# Mutating an antibody Fv against an Arf-GAP domain

The target is an Arf-GAP domain-containing protein from Bilateria, and the sequence may cover only one domain.

Target sequence: MAASAKRKQEEKHLKLLREMSSLPPNRKCFDCDQRGPTYTDMTVGSFVCTSCSGILRGLNPPHRVKSISMTTFTQQEIEFLQKHGNEVSINYRIPSDKHF

Starting Fv: VH: EVKLHQSGAELVNPGASVKISCKAPGYSFSLYKMEWVKQRPGHGLEWIGEIDLWDGLINYNEKFKDKATFTADTSSNTAYMQLSSLTSDDSAVYYCAKDDFLYWGQGTTVTVSS VL: DIELTQSPSSMYASLGERVTITCKASQDISFNLNWFQQKPGKSPKTLIYHTDNLMDGVPSRFSGSGSGQDYSLIISSLEFEDMGIYYCLQFFRFPPTFGGGTKLELK

Structure prediction before any mutation:
Amino acid sequence: MAASAKRKQEEKHLKLLREMSSLPPNRKCFDCDQRGPTYTDMTVGSFVCTSCSGILRGLNPPHRVKSISMTTFTQQEIEFLQKHGNEVSINYRIPSDKHF
Amino acid sequence: EVKLHQSGAELVNPGASVKISCKAPGYSFSLYKMEWVKQRPGHGLEWIGEIDLWDGLINYNEKFKDKATFTADTSSNTAYMQLSSLTSDDSAVYYCAKDDFLYWGQGTTVTVSS
Amino acid sequence: DIELTQSPSSMYASLGERVTITCKASQDISFNLNWFQQKPGKSPKTLIYHTDNLMDGVPSRFSGSGSGQDYSLIISSLEFEDMGIYYCLQFFRFPPTFGGGTKLELK
Repeated sequence: MAASAKRKQEEKHLKLLREMSSLPPNRKCFDCDQRGPTYTDMTVGSFVCTSCSGILRGLNPPHRVKSISMTTFTQQEIEFLQKHGNEVSINYRIPSDKHF
Repeated sequence: EVKLHQSGAELVNPGASVKISCKAPGYSFSLYKMEWVKQRPGHGLEWIGEIDLWDGLINYNEKFKDKATFTADTSSNTAYMQLSSLTSDDSAVYYCAKDDFLYWGQGTTVTVSS
Repeated sequence: DIELTQSPSSMYASLGERVTITCKASQDISFNLNWFQQKPGKSPKTLIYHTDNLMDGVPSRFSGSGSGQDYSLIISSLEFEDMGIYYCLQFFRFPPTFGGGTKLELK
């Protein structure tokens, strides 16, 4: 992919992520309700704050967390987040001991 | 690339107020909070507080709640910090920062004359 | 407030030397630690975020590690341009707090 086309795709994905995180259910961290999530939890499709992303990263098994602004997302990852989000992640969480 | 541009250096009298601006790039990444930090030689760095550029929600460090006042102009993607009742202890370099402190402004030096 | 204690507060090192700077938190900060560099008269420049993630454009000789309360910044082979002051920063709990800094000087 040419460098200019790659930058355009990254800008498109970042714009979509901003739009998703602006939706009311996604404006607050999934786990602690802090406003302005900065990470995604790619294990469950949620939007979380940096503080909770560290906790999720340390779980056993760990969740896969990605910085919204600092990492690149694949089209599949964007689509996964579009189908989930903090409200639409059906049953909000996996009802296991790992999610408390 | 994120570049934060702060207003210029200020030389001010004790008891006065100063207002520092911090402008983020024109593209709309203002989903994140703008952080404010004070740096003095011998005192390190101190978090003053933050303002959410999207909805204006503010969170002050208790230490600075009577010193600093945050505002924002979301249409211009600009945050402001006003420092009031200035004393020599307020002489410092003030930074804005964004995206969990990943990107920093160039700093604004405030000098309170003695 | 969470206190960050950096060690050493200053050090001298030779070109090509391996440098390790530590940051100890007063409580578990669960990977929520950044490292930034500040050169005299310049604004801070973030090197590493979230313990061990290198910012774009930062040389691969920089690395980070740690968990819980104990974190480290490592420069595998010191270069001339690495002189300056290094700070750690936590933002796990409000208020965000900073280490006291480590001044790195050429021997």

The starting site includes helical Arg18, a second helical patch from Thr50 to Arg57, strand residues Thr38 and Tyr39, and loop residues Arg35 and Met70. Antibody residues carry H: (heavy) or L: (light), target residues are unprefixed, and numbering is sequential along each chain. All structures and binding changes are computed predictions, not measurements.

## 1. Candidate H:S28H, L:T51L

H:Ser28 in CDR-H1 grazes Arg18, and L:Thr51 in CDR-L2 grazes Arg57. The paired mutations are predicted to compromise affinity. No reliable pose emerges, so contacts cannot explain the decline, and the starting Fv remains the working design.

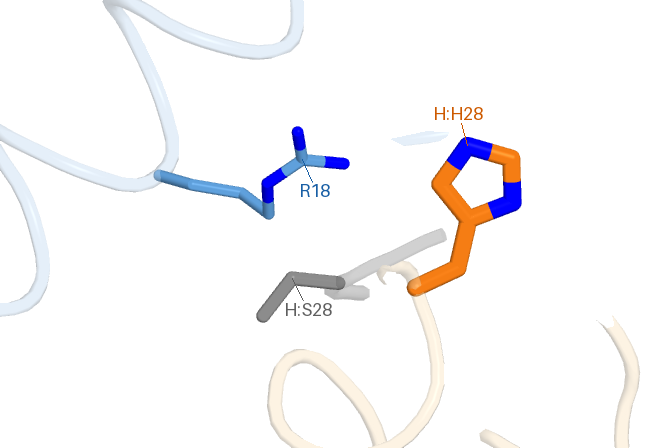
H:S28H overlaid on the earlier pose near Arg18, with the old side chain gray, the new one orange and the target blue. Throughout, dashed lines are the polar contacts of just the one model drawn; some don't hold up in repeat predictions, and the text doesn't count them.

## 2. Candidate H:L31F, H:D55W

H:Leu31 rests on Arg18, while H:Asp55 in CDR-H2 forms a salt bridge with Arg35. With both mutations, predicted recognition improves greatly, and this becomes the working design.

The pose shifts. H:Phe31 covers Leu14 and Arg18, while H:Trp55 lies against Ser21, Arg27, Gly36 and Pro37, hydrogen bonding to the backbone of the latter two. H:Tyr27 and H:Trp54 also gain contacts. The broader packing plausibly outweighs the lost salt bridge, though neither mutation is tested alone.

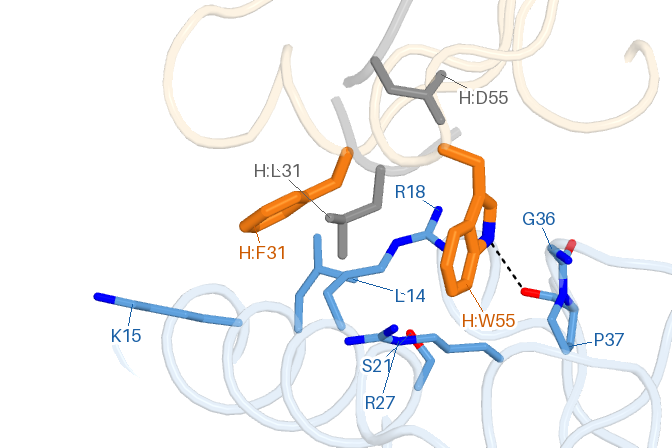
H:D55W and H:L31F near Leu14, Arg18, Ser21 and Pro37, with the old binder overlaid on the new pose.

## 3. Candidate H:Y27Q, H:D99Q, H:L102V, L:S30V

H:Tyr27 packs against Arg7 and Glu11. In CDR-H3, H:Asp99 hydrogen bonds to Ser69 and, like H:Leu102, touches Met70. L:Ser30 meets Gly54 and Ile55. In the modelled complex, the combination is strongly affinity-reducing and is dropped.

Both valines preserve their contacts, but H:Gln27 disengages and H:Gln99 leaves Met70, bonding to the Ser69 backbone. Lost aromatic packing may contribute.

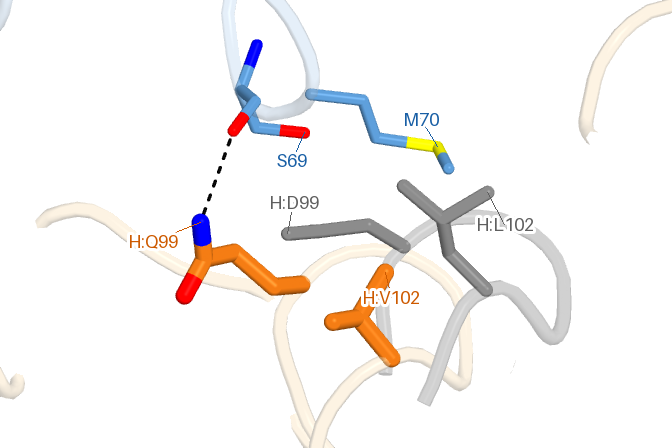
H:D99Q and H:L102V beside Ser69 and Met70.

## 4. Candidate H:D99E, L:D52T

H:Asp99 engages Ser69 and Met70, and L:Asp52 in CDR-L2 pairs with Arg57. These mutations severely compromise predicted affinity and are not kept.

H:Glu99 retains both partners, whereas L:Thr52 has no stable contact. Losing the charge opposite Arg57 is a likely cost, although the longer glutamate may also matter.

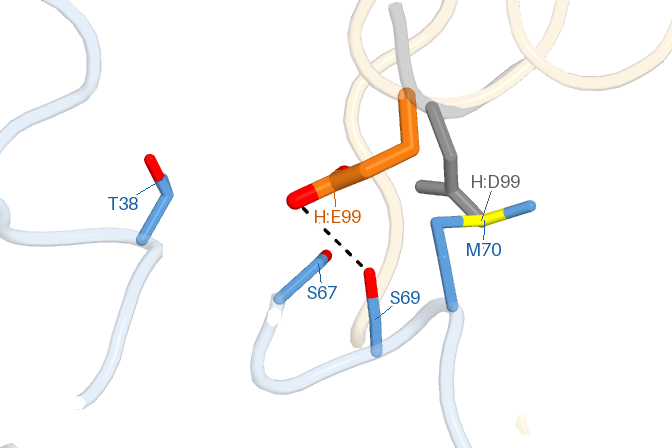
H:D99E among Thr38, Ser67, Ser69 and Met70.

## 5. Candidate H:W54L, L:D52Q

H:Trp54 packs against Arg18, and L:Asp52 again starts with its Arg57 salt bridge. Should both mutations be made, recognition is expected to deteriorate sharply, so the working design stands.

H:Leu54 only brushes Arg18, Ser21 and Ile68, and L:Gln52 scarcely reaches Arg57. Each arginine loses a natural partner, an aromatic face or a carboxylate, which could explain the decline.

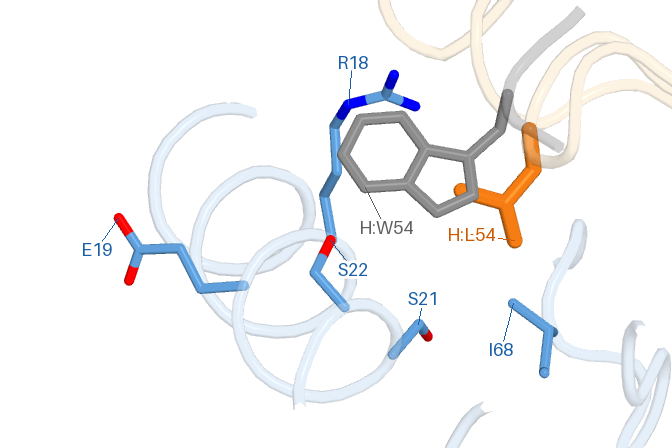
H:W54L near Arg18, Ser21 and Ile68.

## 6. Candidate L:N32L

L:Asn32 in CDR-L1 hydrogen bonds to the Thr50 backbone. In the model, this mutation is affinity-enhancing, and it joins the working design.

L:Leu32 packs against Thr50 and Gly54. Glycine leaves the helix surface open, and covering it with a nonpolar side chain appears to be worth more than the hydrogen bond.

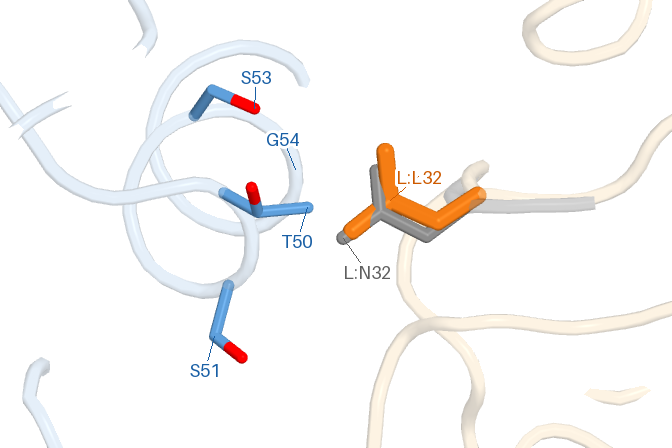
L:N32L beside Thr50, Ser51, Ser53 and Gly54.

## 7. Candidate H:F31V, L:F31Q

H:Phe31 contacts Leu14, Lys15 and Arg18, while L:Phe31 lies on Arg57 and Gly58. The mutations are predicted to weaken affinity and are discarded.

H:Val31 no longer reaches Lys15, and L:Gln31 makes only glancing contact with Arg57. Reduced packing on either helix could be responsible.

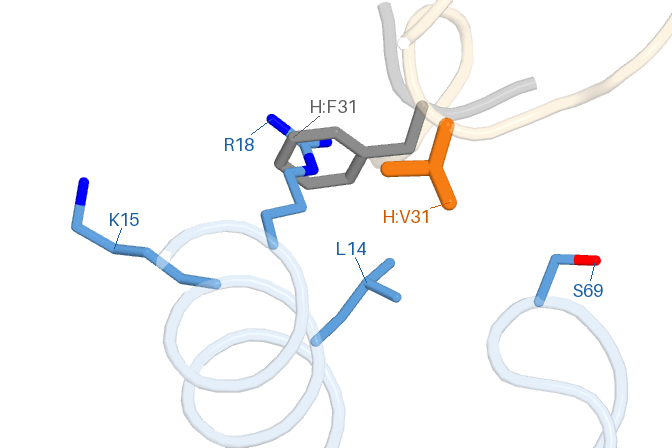
H:F31V near Leu14, Lys15 and Arg18.

## 8. Candidate H:F31L, H:L102G, L:I29V, L:L33F

H:Phe31 spans Leu14, Lys15 and Arg18, and H:Leu102 touches Met70. L:Ile29 and L:Leu33 have no lasting target contact. With these mutations, predicted recognition improves, and all four are carried forward.

H:Leu31, the starting residue restored, now packs against Glu11, Leu14 and Lys15, and its backbone bonds to Arg18. H:Ser28 bonds to Glu11, H:Asp52 forms a salt bridge with Arg18, and H:Trp54 bonds to that arginine's backbone. H:Gly102 only skims Met70, and both light-chain positions stay off the target. Better seating along the helix may explain the gain, but no single mutation can be credited.

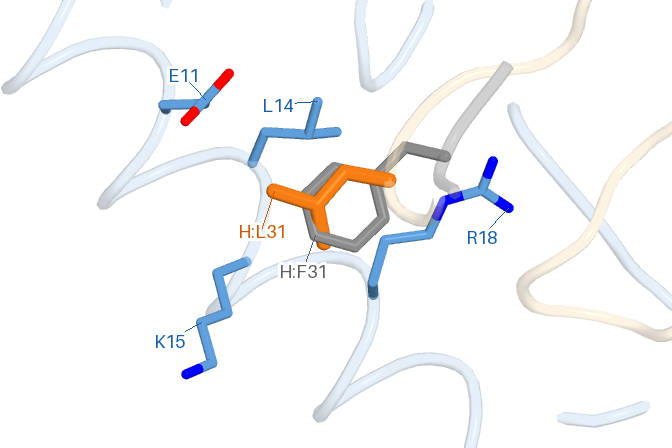
H:F31L beside Glu11, Leu14, Lys15 and Arg18.

## 9. Candidate H:S28Y, H:G102R, L:N53G, L:F91D

H:Ser28 bonds to Glu11 through its backbone and side chain, and L:Phe91 in CDR-L3 packs against Thr50. H:Gly102 and L:Asn53 lightly touch Met70 and Arg57, respectively. This variant is computed to be strongly affinity-reducing and is set aside.

H:Arg102 gains a salt bridge with Glu10, but H:Tyr28 trades hydrogen bonds for packing, L:Asp91 nearly leaves Thr50, and L:Gly53 loses contact. The H:Asp52 bridge to Arg18 also breaks. The new charge pair apparently cannot offset these losses.

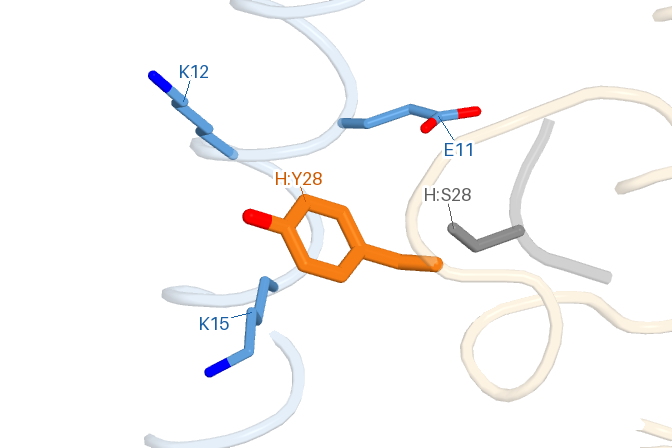
H:S28Y near Glu11, Lys12 and Lys15.

## 10. Candidate H:S28N, H:Y32Q, H:W54H, L:F91N

H:Ser28 and H:Tyr32 bond to Glu11, with the tyrosine also covering Leu14. H:Trp54 engages Arg18, Glu19 and Ser22, and L:Phe91 rests on Thr50. The mutations greatly compromise predicted affinity and are not adopted.

The pose shifts: H:Asn28 and H:Gln32 leave Glu11 for Arg18, H:His54 moves to Ser21, Ser22 and Arg27, and L:Asn91 makes only marginal contacts. Replacing three large aromatics with smaller polar residues probably loosens the fit.

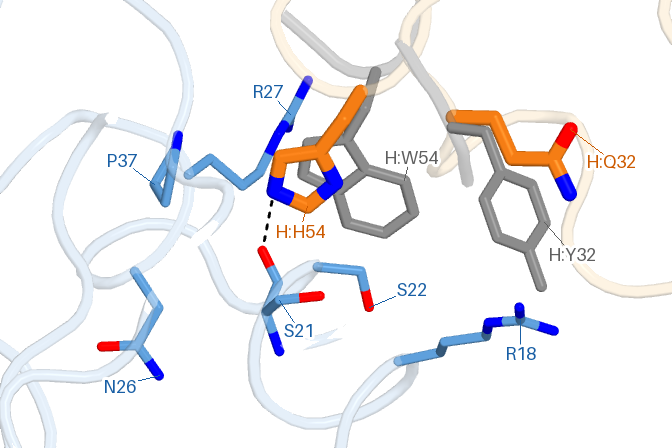
H:W54H and H:Y32Q near Arg18, Ser21, Ser22 and Arg27, with the old binder overlaid on the new pose.

## 11. Candidate L:F92E

L:Phe92 packs against Ser51 and Ile55, and its backbone bonds to Ser51. Should this mutation be made, recognition is predicted to deteriorate, so phenylalanine stays.

L:Glu92 keeps the backbone bond and touches Gly54 but leaves Ile55, and the L:Asp52 bridge to Arg57 disappears. A carboxylate is probably a poor cover for nonpolar isoleucine.

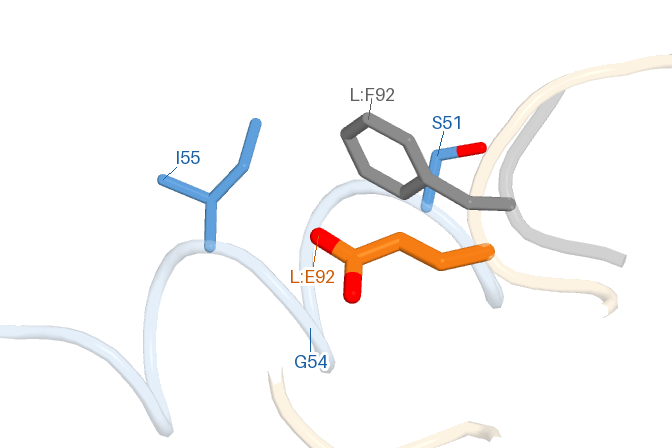
L:F92E beside Ser51, Gly54 and Ile55.

## 12. Candidate H:S28T, H:W55D, L:S30I, L:L32F

H:Ser28 bonds to Glu11, and H:Trp55 spans Ser21, Ser22, Arg27 and the Arg35–Pro37 loop. L:Ser30 touches Gly54, while L:Leu32 covers Thr50, Ser51 and Gly54. The modelled change is strongly affinity-reducing and is rejected.

The Fv adopts a different pose, with H:Thr28 and H:Asp55 disengaged, L:Ile30 on Arg18, and L:Phe32 on Thr38, Ile68 and Ser69. Losing the tryptophan or crowding the Gly54 helix could each unseat it.

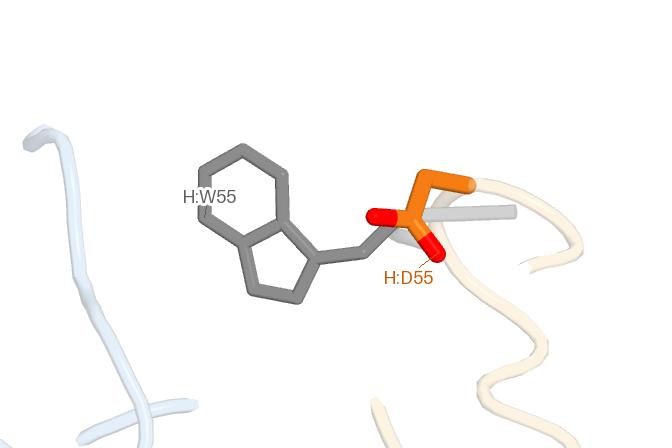
H:W55D with the old binder overlaid on the new pose and no target residue close enough to draw.

## 13. Candidate H:G26H, H:Y27N, H:S28K, L:F31W

H:Gly26 grazes Glu11, H:Tyr27 packs against Arg7, H:Ser28 bonds to Glu11, and L:Phe31 covers Arg57 and Gly58. These mutations lower predicted affinity and are not retained.

H:His26 and H:Asn27 only brush Glu11, and H:Lys28 packs against it without a salt bridge. L:Trp31 contacts Tyr39, Arg57 and Val65. The lost Glu11 bonds may matter, as may the larger ring.

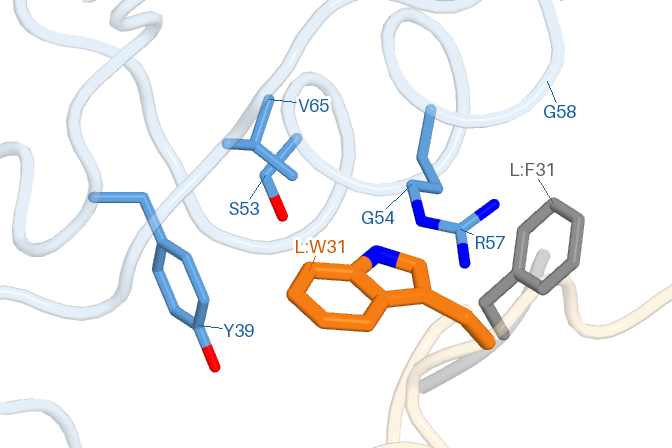
L:F31W near Tyr39, Arg57, Gly58 and Val65.

## 14. Candidate H:D52G, H:L57F, L:F92T, L:R93I

H:Asp52 pairs with Arg18, and L:Phe92 covers Ser51 and Ile55. H:Leu57 skims Arg35 and Gly36, and L:Arg93 skims Ser51. With all four mutations, recognition is expected to deteriorate greatly, leaving the working design unchanged.

In a shifted pose, H:Phe57 packs against Gly36 and Thr38, but H:Gly52 and L:Ile93 lack contacts, and L:Thr92 keeps only the backbone bond to Ser51. The missing salt bridge and Ile55 packing are plausible causes.

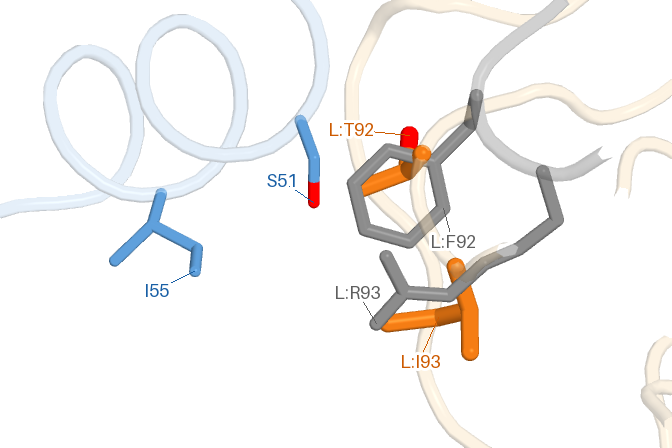
L:F92T and L:R93I beside Ser51 and Ile55.

## 15. Candidate L:F94S

L:Phe94 in CDR-L3 has no stable target contact. The mutation is roughly affinity-neutral in the model and is not carried forward. L:Ser94 also stays off the target, which likely explains the tolerance.

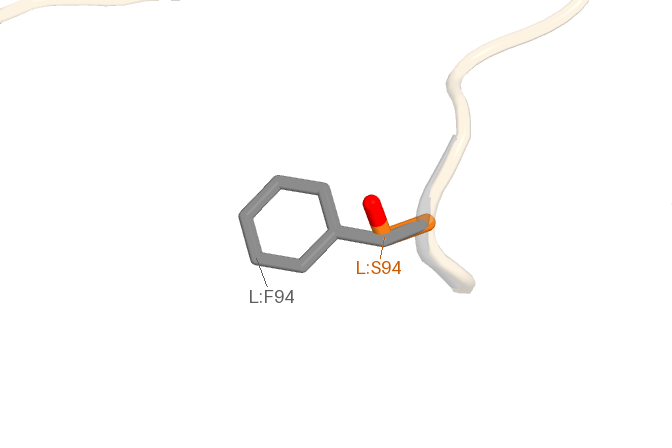
L:F94S, with no target residue close enough to draw.

## 16. Candidate H:W54L, H:D99Q, L:S30A, L:Y49N

H:Trp54 engages Arg18, Glu19 and Ser22, and H:Asp99 engages Ser69 and Met70. L:Ser30 touches Gly54, and framework L:Tyr49 touches Met70. The mutations are predicted to compromise affinity and are dropped.

Both light-chain replacements keep their partners. H:Leu54 retains only Arg18 packing, while H:Gln99 bonds to Thr38 and Ser69 but leaves Met70. Leucine's inability to supply tryptophan's hydrogen bonds may contribute.

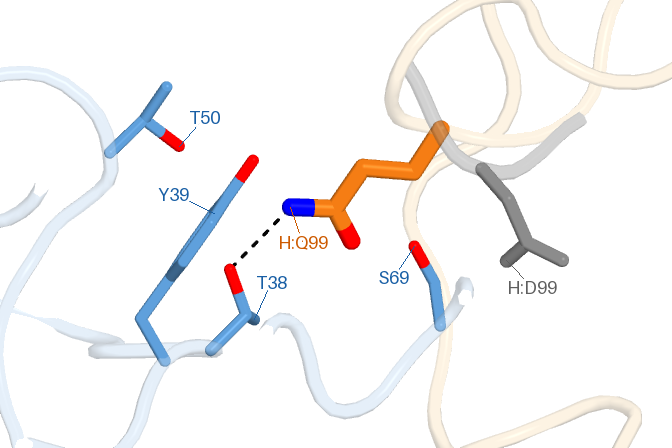
H:D99Q near Thr38, Tyr39, Thr50 and Ser69, with the old binder overlaid on the new pose.

## 17. Candidate L:F31W

L:Phe31 lies on Arg57 and Gly58. Should this mutation be made alone, predicted recognition deteriorates, so the working design is kept.

L:Trp31 reaches Tyr39 and Val65 while retaining Arg57, but it leaves Gly58. L:Leu32 loses Gly54, L:His50 loses its backbone bond to Arg57, and H:Trp55 loses its bond to Pro37. The bulkier ring seems to disturb the surrounding fit.

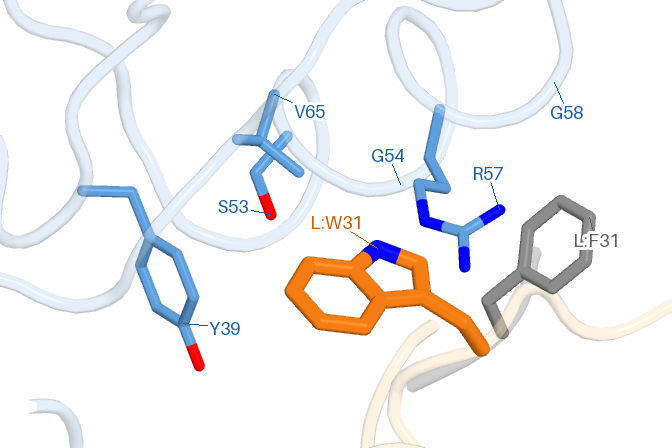
L:F31W among Tyr39, Gly54, Arg57, Gly58 and Val65.

## What the predictions favor

Candidate 8 is the best design, with a confidently modelled interface and far better predicted binding than the start. Its net mutations are H:D55W, H:L102G, L:I29V, L:N32L and L:L33F.

Final Fv: VH: EVKLHQSGAELVNPGASVKISCKAPGYSFSLYKMEWVKQRPGHGLEWIGEIDLWWGLINYNEKFKDKATFTADTSSNTAYMQLSSLTSDDSAVYYCAKDDFGYWGQGTTVTVSS VL: DIELTQSPSSMYASLGERVTITCKASQDVSFLFNWFQQKPGKSPKTLIYHTDNLMDGVPSRFSGSGSGQDYSLIISSLEFEDMGIYYCLQFFRFPPTFGGGTKLELK

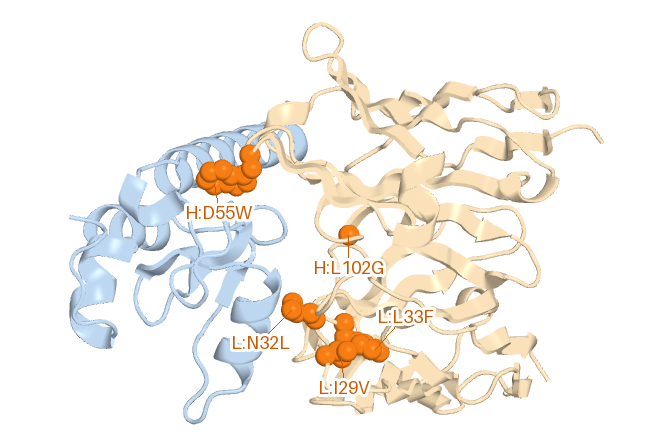
The final complex, with the target pale blue, the binder pale orange and side chains that differ from the start as orange spheres.

The clearest preferences, each from a single mutation, concern the Thr50–Gly58 helix. The predictions favor leucine over asparagine at L:32 against Thr50 and Gly54, phenylalanine over glutamate at L:92 against Ile55, and phenylalanine over tryptophan at L:31 against Arg57 and Gly58. L:94 tolerates serine.

The other preferences rest on combined mutations and are less certain. Along the Arg7–Ser22 helix, they point to tyrosines at H:27 and H:32, a small hydrogen-bonding serine at H:28, leucine at H:31 and tryptophan at H:54. Tryptophan at H:55 links that helix to the Arg35–Pro37 loop, and L:Phe91 covers Thr50. Aspartates suit H:52 opposite Arg18, L:52 opposite Arg57 and H:99 beside Ser69.

The predictions argue against neutralizing those aspartates, replacing contacting aromatics with smaller polar residues, or adding bulk whose new contacts displace established ones.